User: The target is the DUF2147 domain-containing protein from Neptunitalea chrysea.

Target sequence: MKLKYIVGVVIMMLSFKLSAQQTQPNMAQKLIGTWVSEDDTKLKLVIGNTTYSEYYDGELLETFGYMIGPQCGDETDFNAQFLKSTDASGQEFCYELYGADANGSGVLSMRYLGNGKIFVYNKQ

Starting binder: SESREEILEEAREELEEFYEEYRDEMSEDEREMVERLLEADAEELIELKEILEDKMHDSSLYYVIFKIVRRYVVKLQ

Reply: All structures and binding changes here are computed predictions, unconfirmed by measurement.

User: What happens on changing binder tyrosine 22 to valine and arginine 70 to methionine?

Reply: Tyr22, in helix 1, rests on target Tyr56 and hydrogen-bonds to Asp57. Arg70, in helix 4, forms salt bridges with target Glu62 and Asp87 and touches Phe93. Predicted binding is essentially unchanged, so the starting design remains the running best. Val22 keeps the Tyr56 contact, while Met70 lies against target Gln91 and Phe93. New packing may offset the lost polar bonds.

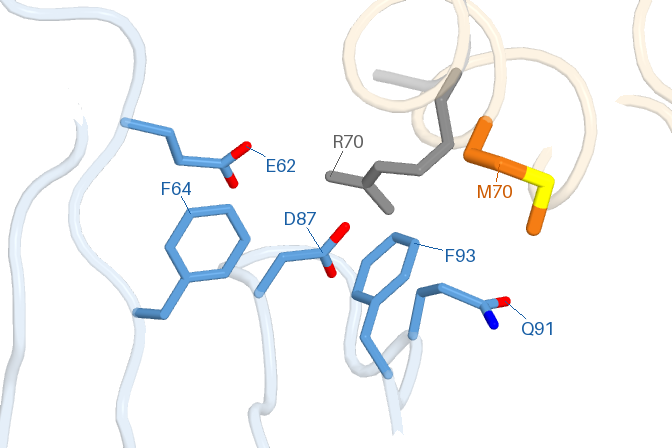
Arginine 70 to methionine near target Glu62, Asp87, Gln91 and Phe93, with the old side chain gray, the new one orange and target residues blue. Each close-up shows one of several predicted models, with close polar atoms joined by dashes; the text goes by what most predictions agree on, which may be fewer bonds.

User: And glutamate 53 to histidine?

Reply: Glu53, in helix 3, packs against and hydrogen-bonds to target Tyr112, and makes a backbone hydrogen bond with Asn115. The variant scores below the running best. His53 retains Tyr112 but loses the Asn115 bond, which may matter in this setting.

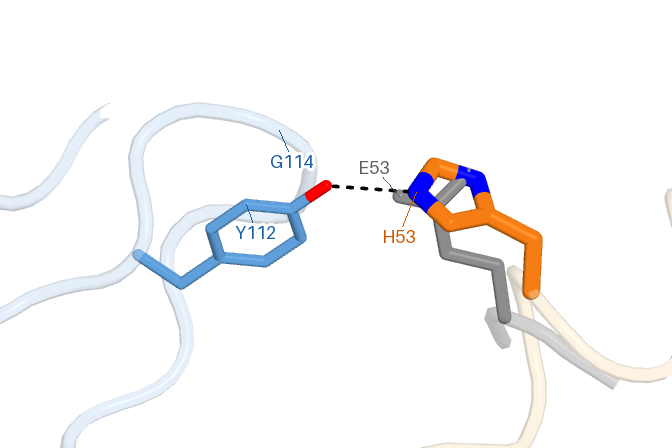
Glutamate 53 to histidine beside target Tyr112 and Gly114.

User: What about tyrosine 63 to asparagine?

Reply: From helix 4, Tyr63 covers target strand residues Leu43, Glu54 and Phe119, and hydrogen-bonds to Glu54. Predicted binding is weaker. Asn63 preserves only the hydrogen bond, and binder Glu53 loses its original partners. The ring's packing probably supplies something a small amide cannot.

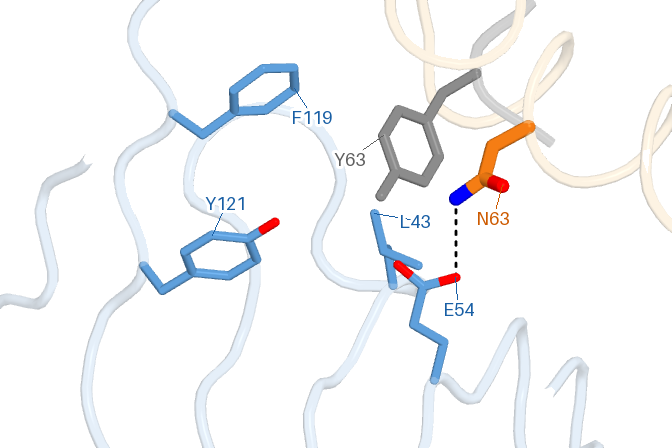
Tyrosine 63 to asparagine among target Leu43, Glu54 and Phe119.

User: How does arginine 71 to methionine fare?

Reply: Arg71, also in helix 4, packs against target Glu62, forms a salt bridge with it and hydrogen-bonds to the target's Leu61 backbone. This variant comes out far behind in the prediction. Met71 still touches Glu62 but makes neither polar bond, suggesting that arginine's charged tip is what counts.

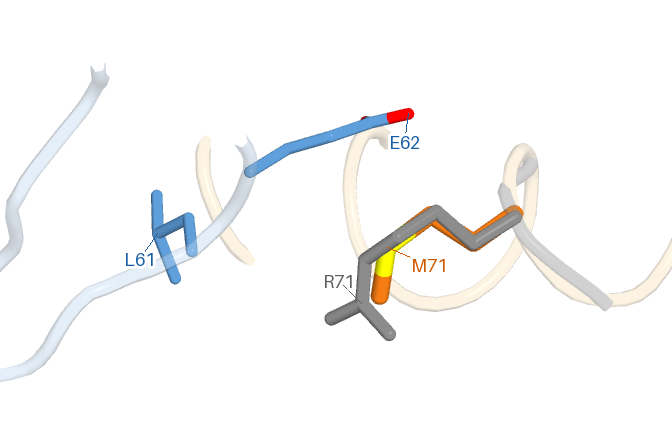
Arginine 71 to methionine beside target Leu61 and Glu62.

User: Suppose we change serine 60 to lysine, leucine 61 to asparagine and valine 74 to leucine?

Reply: All lie in helix 4. Ser60 sits against target Asp40 and hydrogen-bonds to it, Leu61 grazes target Tyr56, and Val74 skims target Asp87, Ser89 and Gln91. The combination is strongly disfavored by the calculation. No reliable binding arrangement emerges, so the contacts cannot identify a cause.

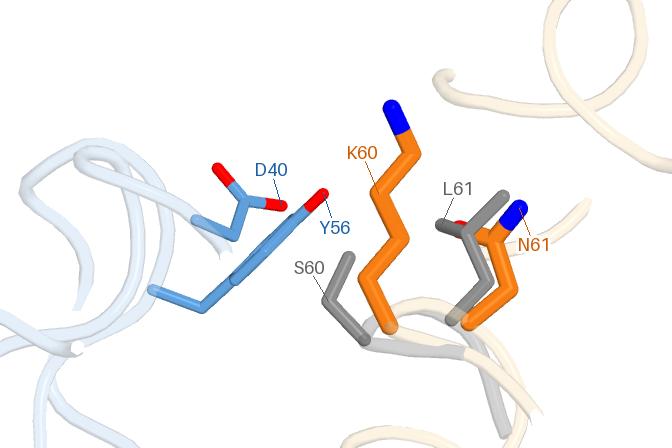
Serine 60 to lysine and leucine 61 to asparagine near target Asp40 and Tyr56, with the variant overlaid on the earlier pose.

User: What of glutamate 53 to aspartate, arginine 71 to glutamate and valine 74 to isoleucine?

Reply: Glu53 holds target Tyr112 and Asn115, Arg71 holds target Leu61 and Glu62, and Val74 makes only glancing contact. Predicted binding is greatly reduced. None of the replacements keeps a stable contact, and binder Arg70 loses its bridge to target Glu62. Repulsion between binder Glu71 and that glutamate is plausible, though not isolated here.

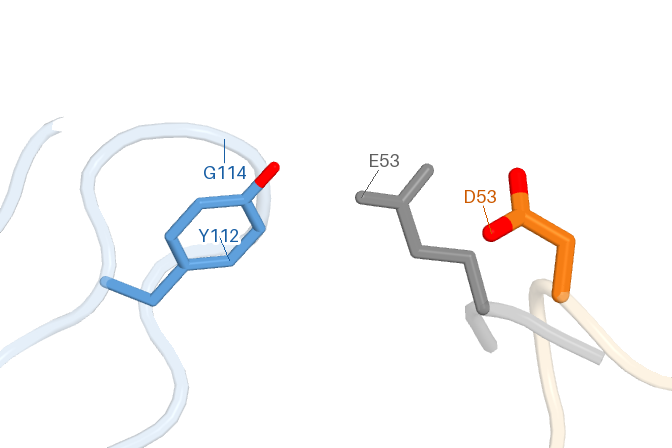
Glutamate 53 to aspartate near target Tyr112 and Gly114.

User: And phenylalanine 18 to tryptophan, glutamate 53 to glutamine and tyrosine 63 to lysine?

Reply: Phe18, in helix 1, leans on target Tyr56, Glu53 engages Tyr112 and Asn115, and Tyr63 spans Leu43, Glu54 and Phe119. The variant comes out behind in the prediction. The binder shifts, with Trp18 still on Tyr56 and Gln53 bonding to target Gln91. Lys63 forms a salt bridge with Glu54 but leaves Leu43 and Phe119, again hinting that a polar bond cannot replace the ring.

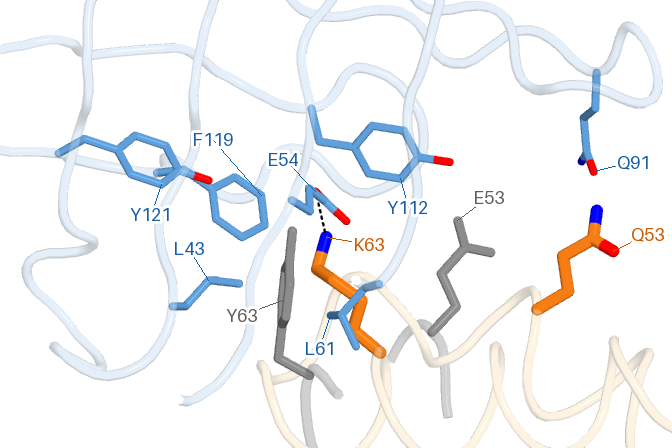
Tyrosine 63 to lysine and glutamate 53 to glutamine, with target Leu43, Glu54, Gln91, Tyr112 and Phe119.

User: How about glutamate 53 to tyrosine with arginine 71 to asparagine?

Reply: The original residues bond to target Tyr112 and Asn115, and to target Leu61 and Glu62, respectively. This pair scores far below the running best. The binder moves, Tyr53 only brushes target Gln91, Phe93 and Tyr112, and Asn71 finds no lasting partner. Losing Arg71 could explain much of this, given the methionine result.

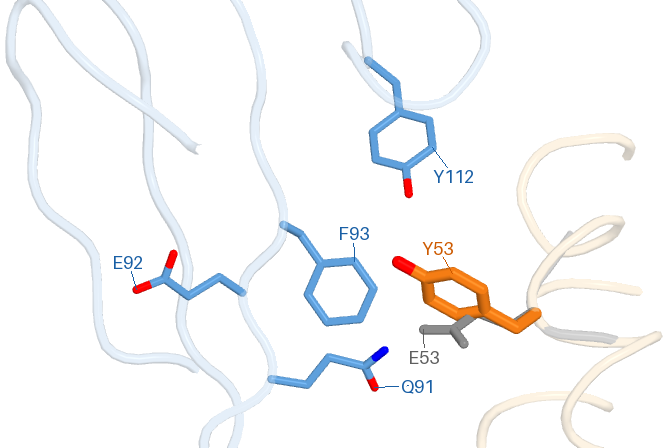
Glutamate 53 to tyrosine near target Gln91, Phe93 and Tyr112, with the old binder overlaid on the new pose.

User: What follows from tyrosine 22 to phenylalanine, glutamate 25 to aspartate and arginine 70 to lysine?

Reply: Tyr22 contacts target Tyr56 and Asp57, Glu25 in helix 1 pairs with target Lys42, and Arg70 meets target Glu62, Asp87 and Phe93. Predicted binding is much weaker. Phe22 packs without the hydrogen bond, Asp25 scarcely reaches Lys42, and Lys70 keeps both salt bridges but loses Phe93. Binder Glu53 also leaves target Tyr112. Since positions 22 and 70 tolerate the earlier changes, the shortened acid is a suspect, though unproven.

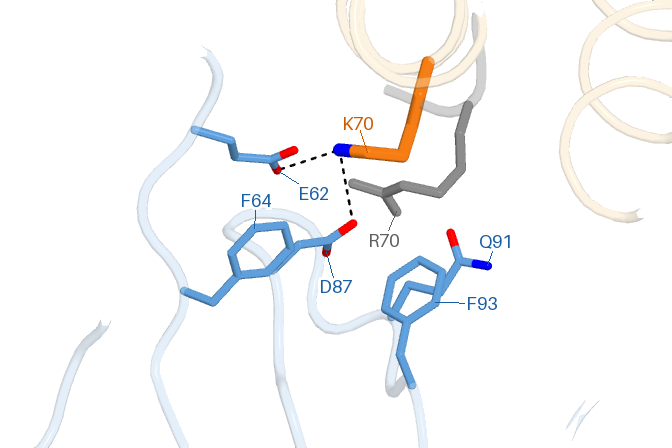
Arginine 70 to lysine among target Glu62, Asp87 and Phe93.

User: And tyrosine 22 to histidine with histidine 57 to valine?

Reply: Tyr22 touches target Tyr56 and Asp57, while His57, in helix 3, lies against target Lys117 and Phe119. Predicted binding is improved, making this the running best. His22 packs against both of tyrosine's partners. Val57 touches target Asn115 and gains a backbone hydrogen bond with Lys117. Helix 3 may sit better there, but either substitution could be responsible.

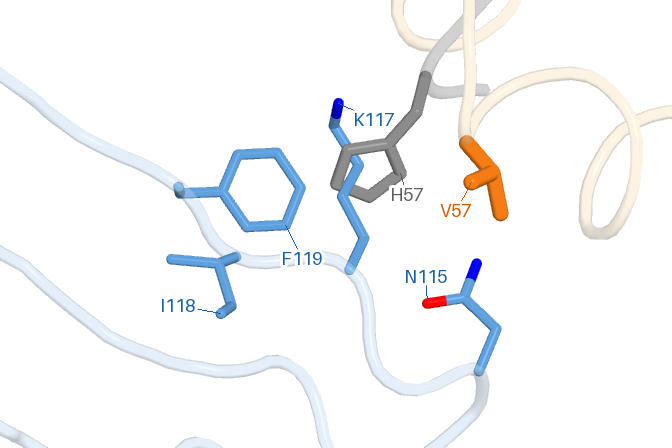
Histidine 57 to valine near target Asn115, Lys117 and Phe119.

User: From there, what about glutamate 25 to valine, leucine 61 to glutamate and tyrosine 63 to tryptophan?

Reply: Glu25 pairs with target Lys42, binder Leu61 now rests on target Tyr56, and Tyr63 covers target Leu43, Glu54 and Phe119. The calculation strongly disfavors this variant. Its placement is too uncertain to read contacts. Removing a salt bridge, adding an acid to an acidic neighborhood and enlarging the ring could each contribute.

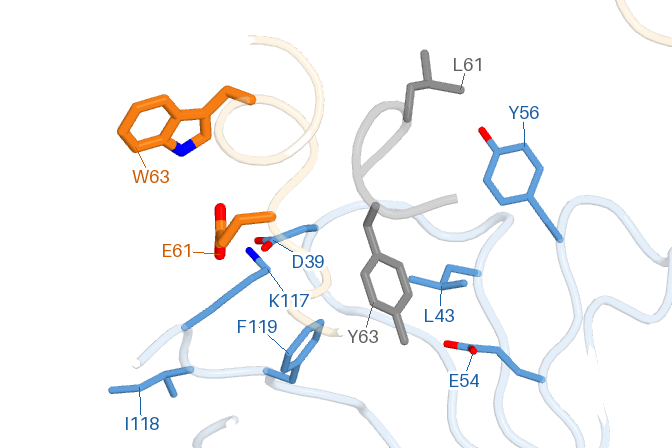
Tyrosine 63 to tryptophan and leucine 61 to glutamate near target Leu43, Glu54, Tyr56 and Phe119, overlaid on the earlier pose.

User: What about glutamate 21 to valine with glutamate 53 to glutamine?

Reply: Glu21, in helix 1, sits near the similarly charged target Asp57, and Glu53 holds target Tyr112 and Asn115. Predicted binding is about the same, so neither substitution is kept. Val21 has no consistent partner. Gln53 keeps the Asn115 bond and trades Tyr112 for the target's Gly114 backbone, suggesting that position 53 need not be acidic.

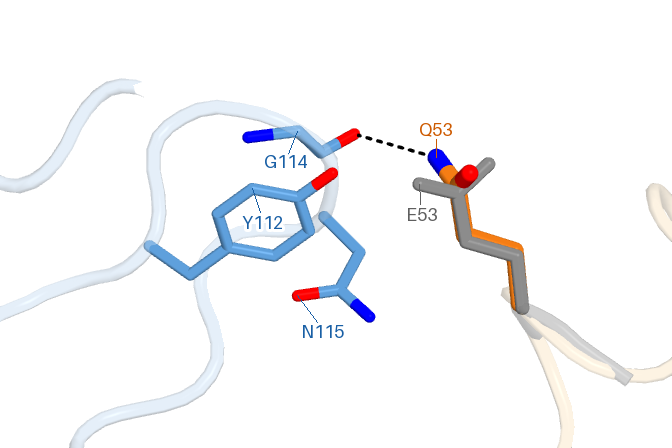
Glutamate 53 to glutamine beside target Tyr112, Gly114 and Asn115.

User: And valine 64 to arginine?

Reply: Val64, in helix 4, nestles against target Tyr56 and Leu61. Predicted binding is sharply reduced. No dependable pose is found, but a long, charged side chain probably fits poorly on this hydrophobic patch.

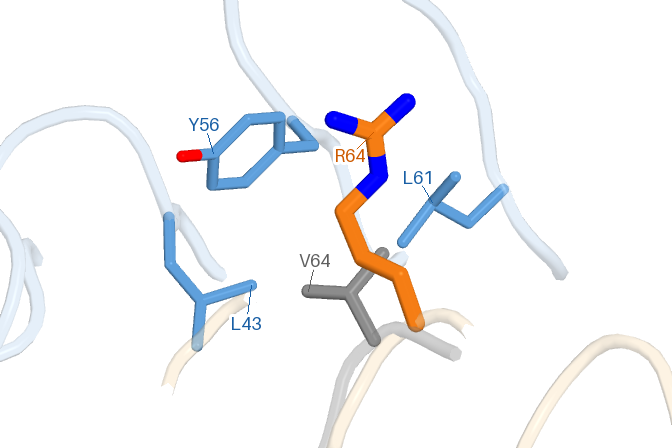
Valine 64 to arginine among target Leu43, Tyr56 and Leu61.

User: How does lysine 67 to glutamine do?

Reply: Lys67, in helix 4, forms a salt bridge with target Glu54 and touches Phe64. The variant comes out ahead in the prediction and becomes the running best. Gln67 only grazes target Glu54, Glu62 and Phe64. Binder Met56 gains a backbone bond with target Lys117 and binder Val74 meets target Ser89, while Arg71 loses its bond to the target backbone. These contacts do not clearly explain the gain, though the salt bridge may barely repay the cost of shedding water.

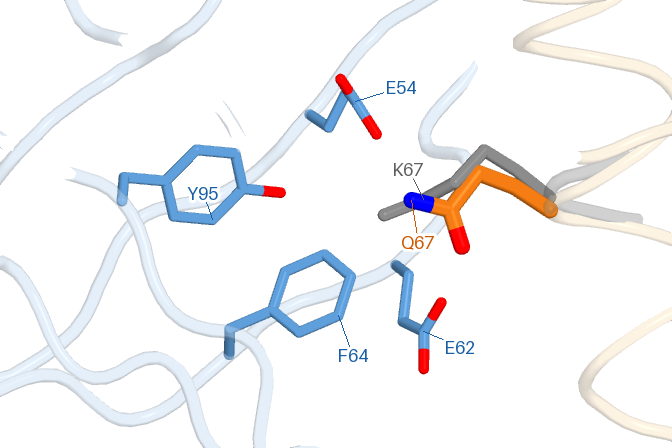
Lysine 67 to glutamine near target Glu54, Glu62 and Phe64.

User: What about glutamate 21 to lysine, glutamate 53 to histidine and valine 57 to arginine?

Reply: Glu21 remains near target Asp57, Glu53 holds target Tyr112 and Asn115, and Val57 touches Asn115. Predicted binding is stronger, and all three carry into the running best. Lys21 replaces a likely repulsion with a salt bridge to target Glu59. Arg57 lies along target Asn115 and Lys117. His53 bonds to Tyr112 and Asn115 and packs against both and Gly114. Alone, that histidine loses the Asn115 bond and scores lower, so it may depend on its surroundings or be carried by the other substitutions.

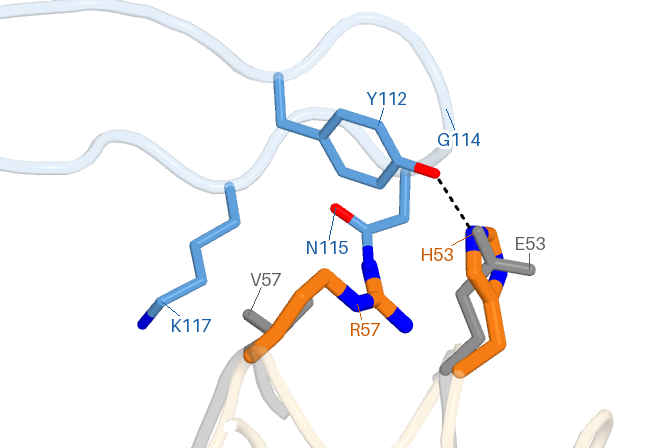
Glutamate 53 to histidine and valine 57 to arginine beside target Tyr112, Gly114, Asn115 and Lys117.

User: And histidine 53 to phenylalanine, serine 60 to arginine and leucine 61 to phenylalanine?

Reply: His53 engages target Tyr112, Gly114 and Asn115, Ser60 bonds to target Asp40, and binder Leu61 touches target Tyr56. The variant scores far below the running best. Phe53 keeps the packing but neither hydrogen bond. Arg60 pairs with Asp40 and bonds to Tyr56, which Phe61 also touches. Elsewhere, binder Met56 leaves target Phe119 and binder Val74 leaves target Ser89. Lost bonds or added bulk may outweigh the new salt bridge.

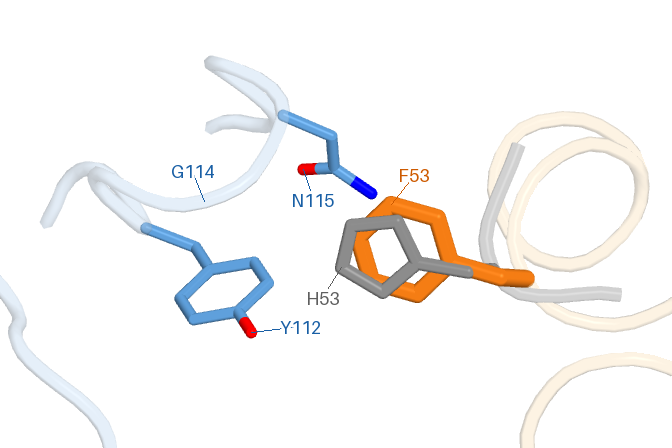
Histidine 53 to phenylalanine beside target Tyr112, Gly114 and Asn115.

User: Which design is best overall?

Reply: The one carrying Lys21, His22, His53, Arg57 and Gln67. Its predicted binding is much stronger than the starting design's, and its interface is confidently modelled.

Final binder: SESREEILEEAREELEEFYEKHRDEMSEDEREMVERLLEADAEELIELKEILHDKMRDSSLYYVIFQIVRRYVVKLQ

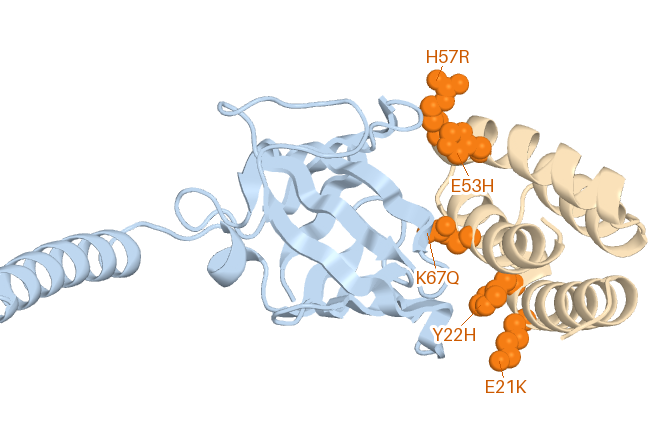
The final complex, with the target pale blue, the binder pale orange and side chains that differ from the start as orange spheres.

User: What does this target want from a binder?

Reply: The predictions favor three features in helix 4: tyrosine at 63 over target Leu43, Glu54 and Phe119, a compact hydrophobic residue at 64 against target Tyr56 and Leu61, and arginine at 71 bonding to target Glu62 and the neighboring backbone. At 67, neutral glutamine is preferred to lysine.

Support comes largely from combined changes for the rest. In helix 1, the favored design has lysine at 21 facing target Glu59, histidine at 22 on target Tyr56, and glutamate at 25 reaching target Lys42. In helix 3, a hydrogen-bonding residue at 53 and arginine at 57 follow the target from Tyr112 to Lys117.

The predictions argue against removing Arg71, trading Tyr63 for a nonaromatic polar residue, or putting arginine at 64. More tentatively, they discourage long basic residues at 60 and replacing binder Leu61. Adding salt bridges does not by itself ensure stronger predicted binding.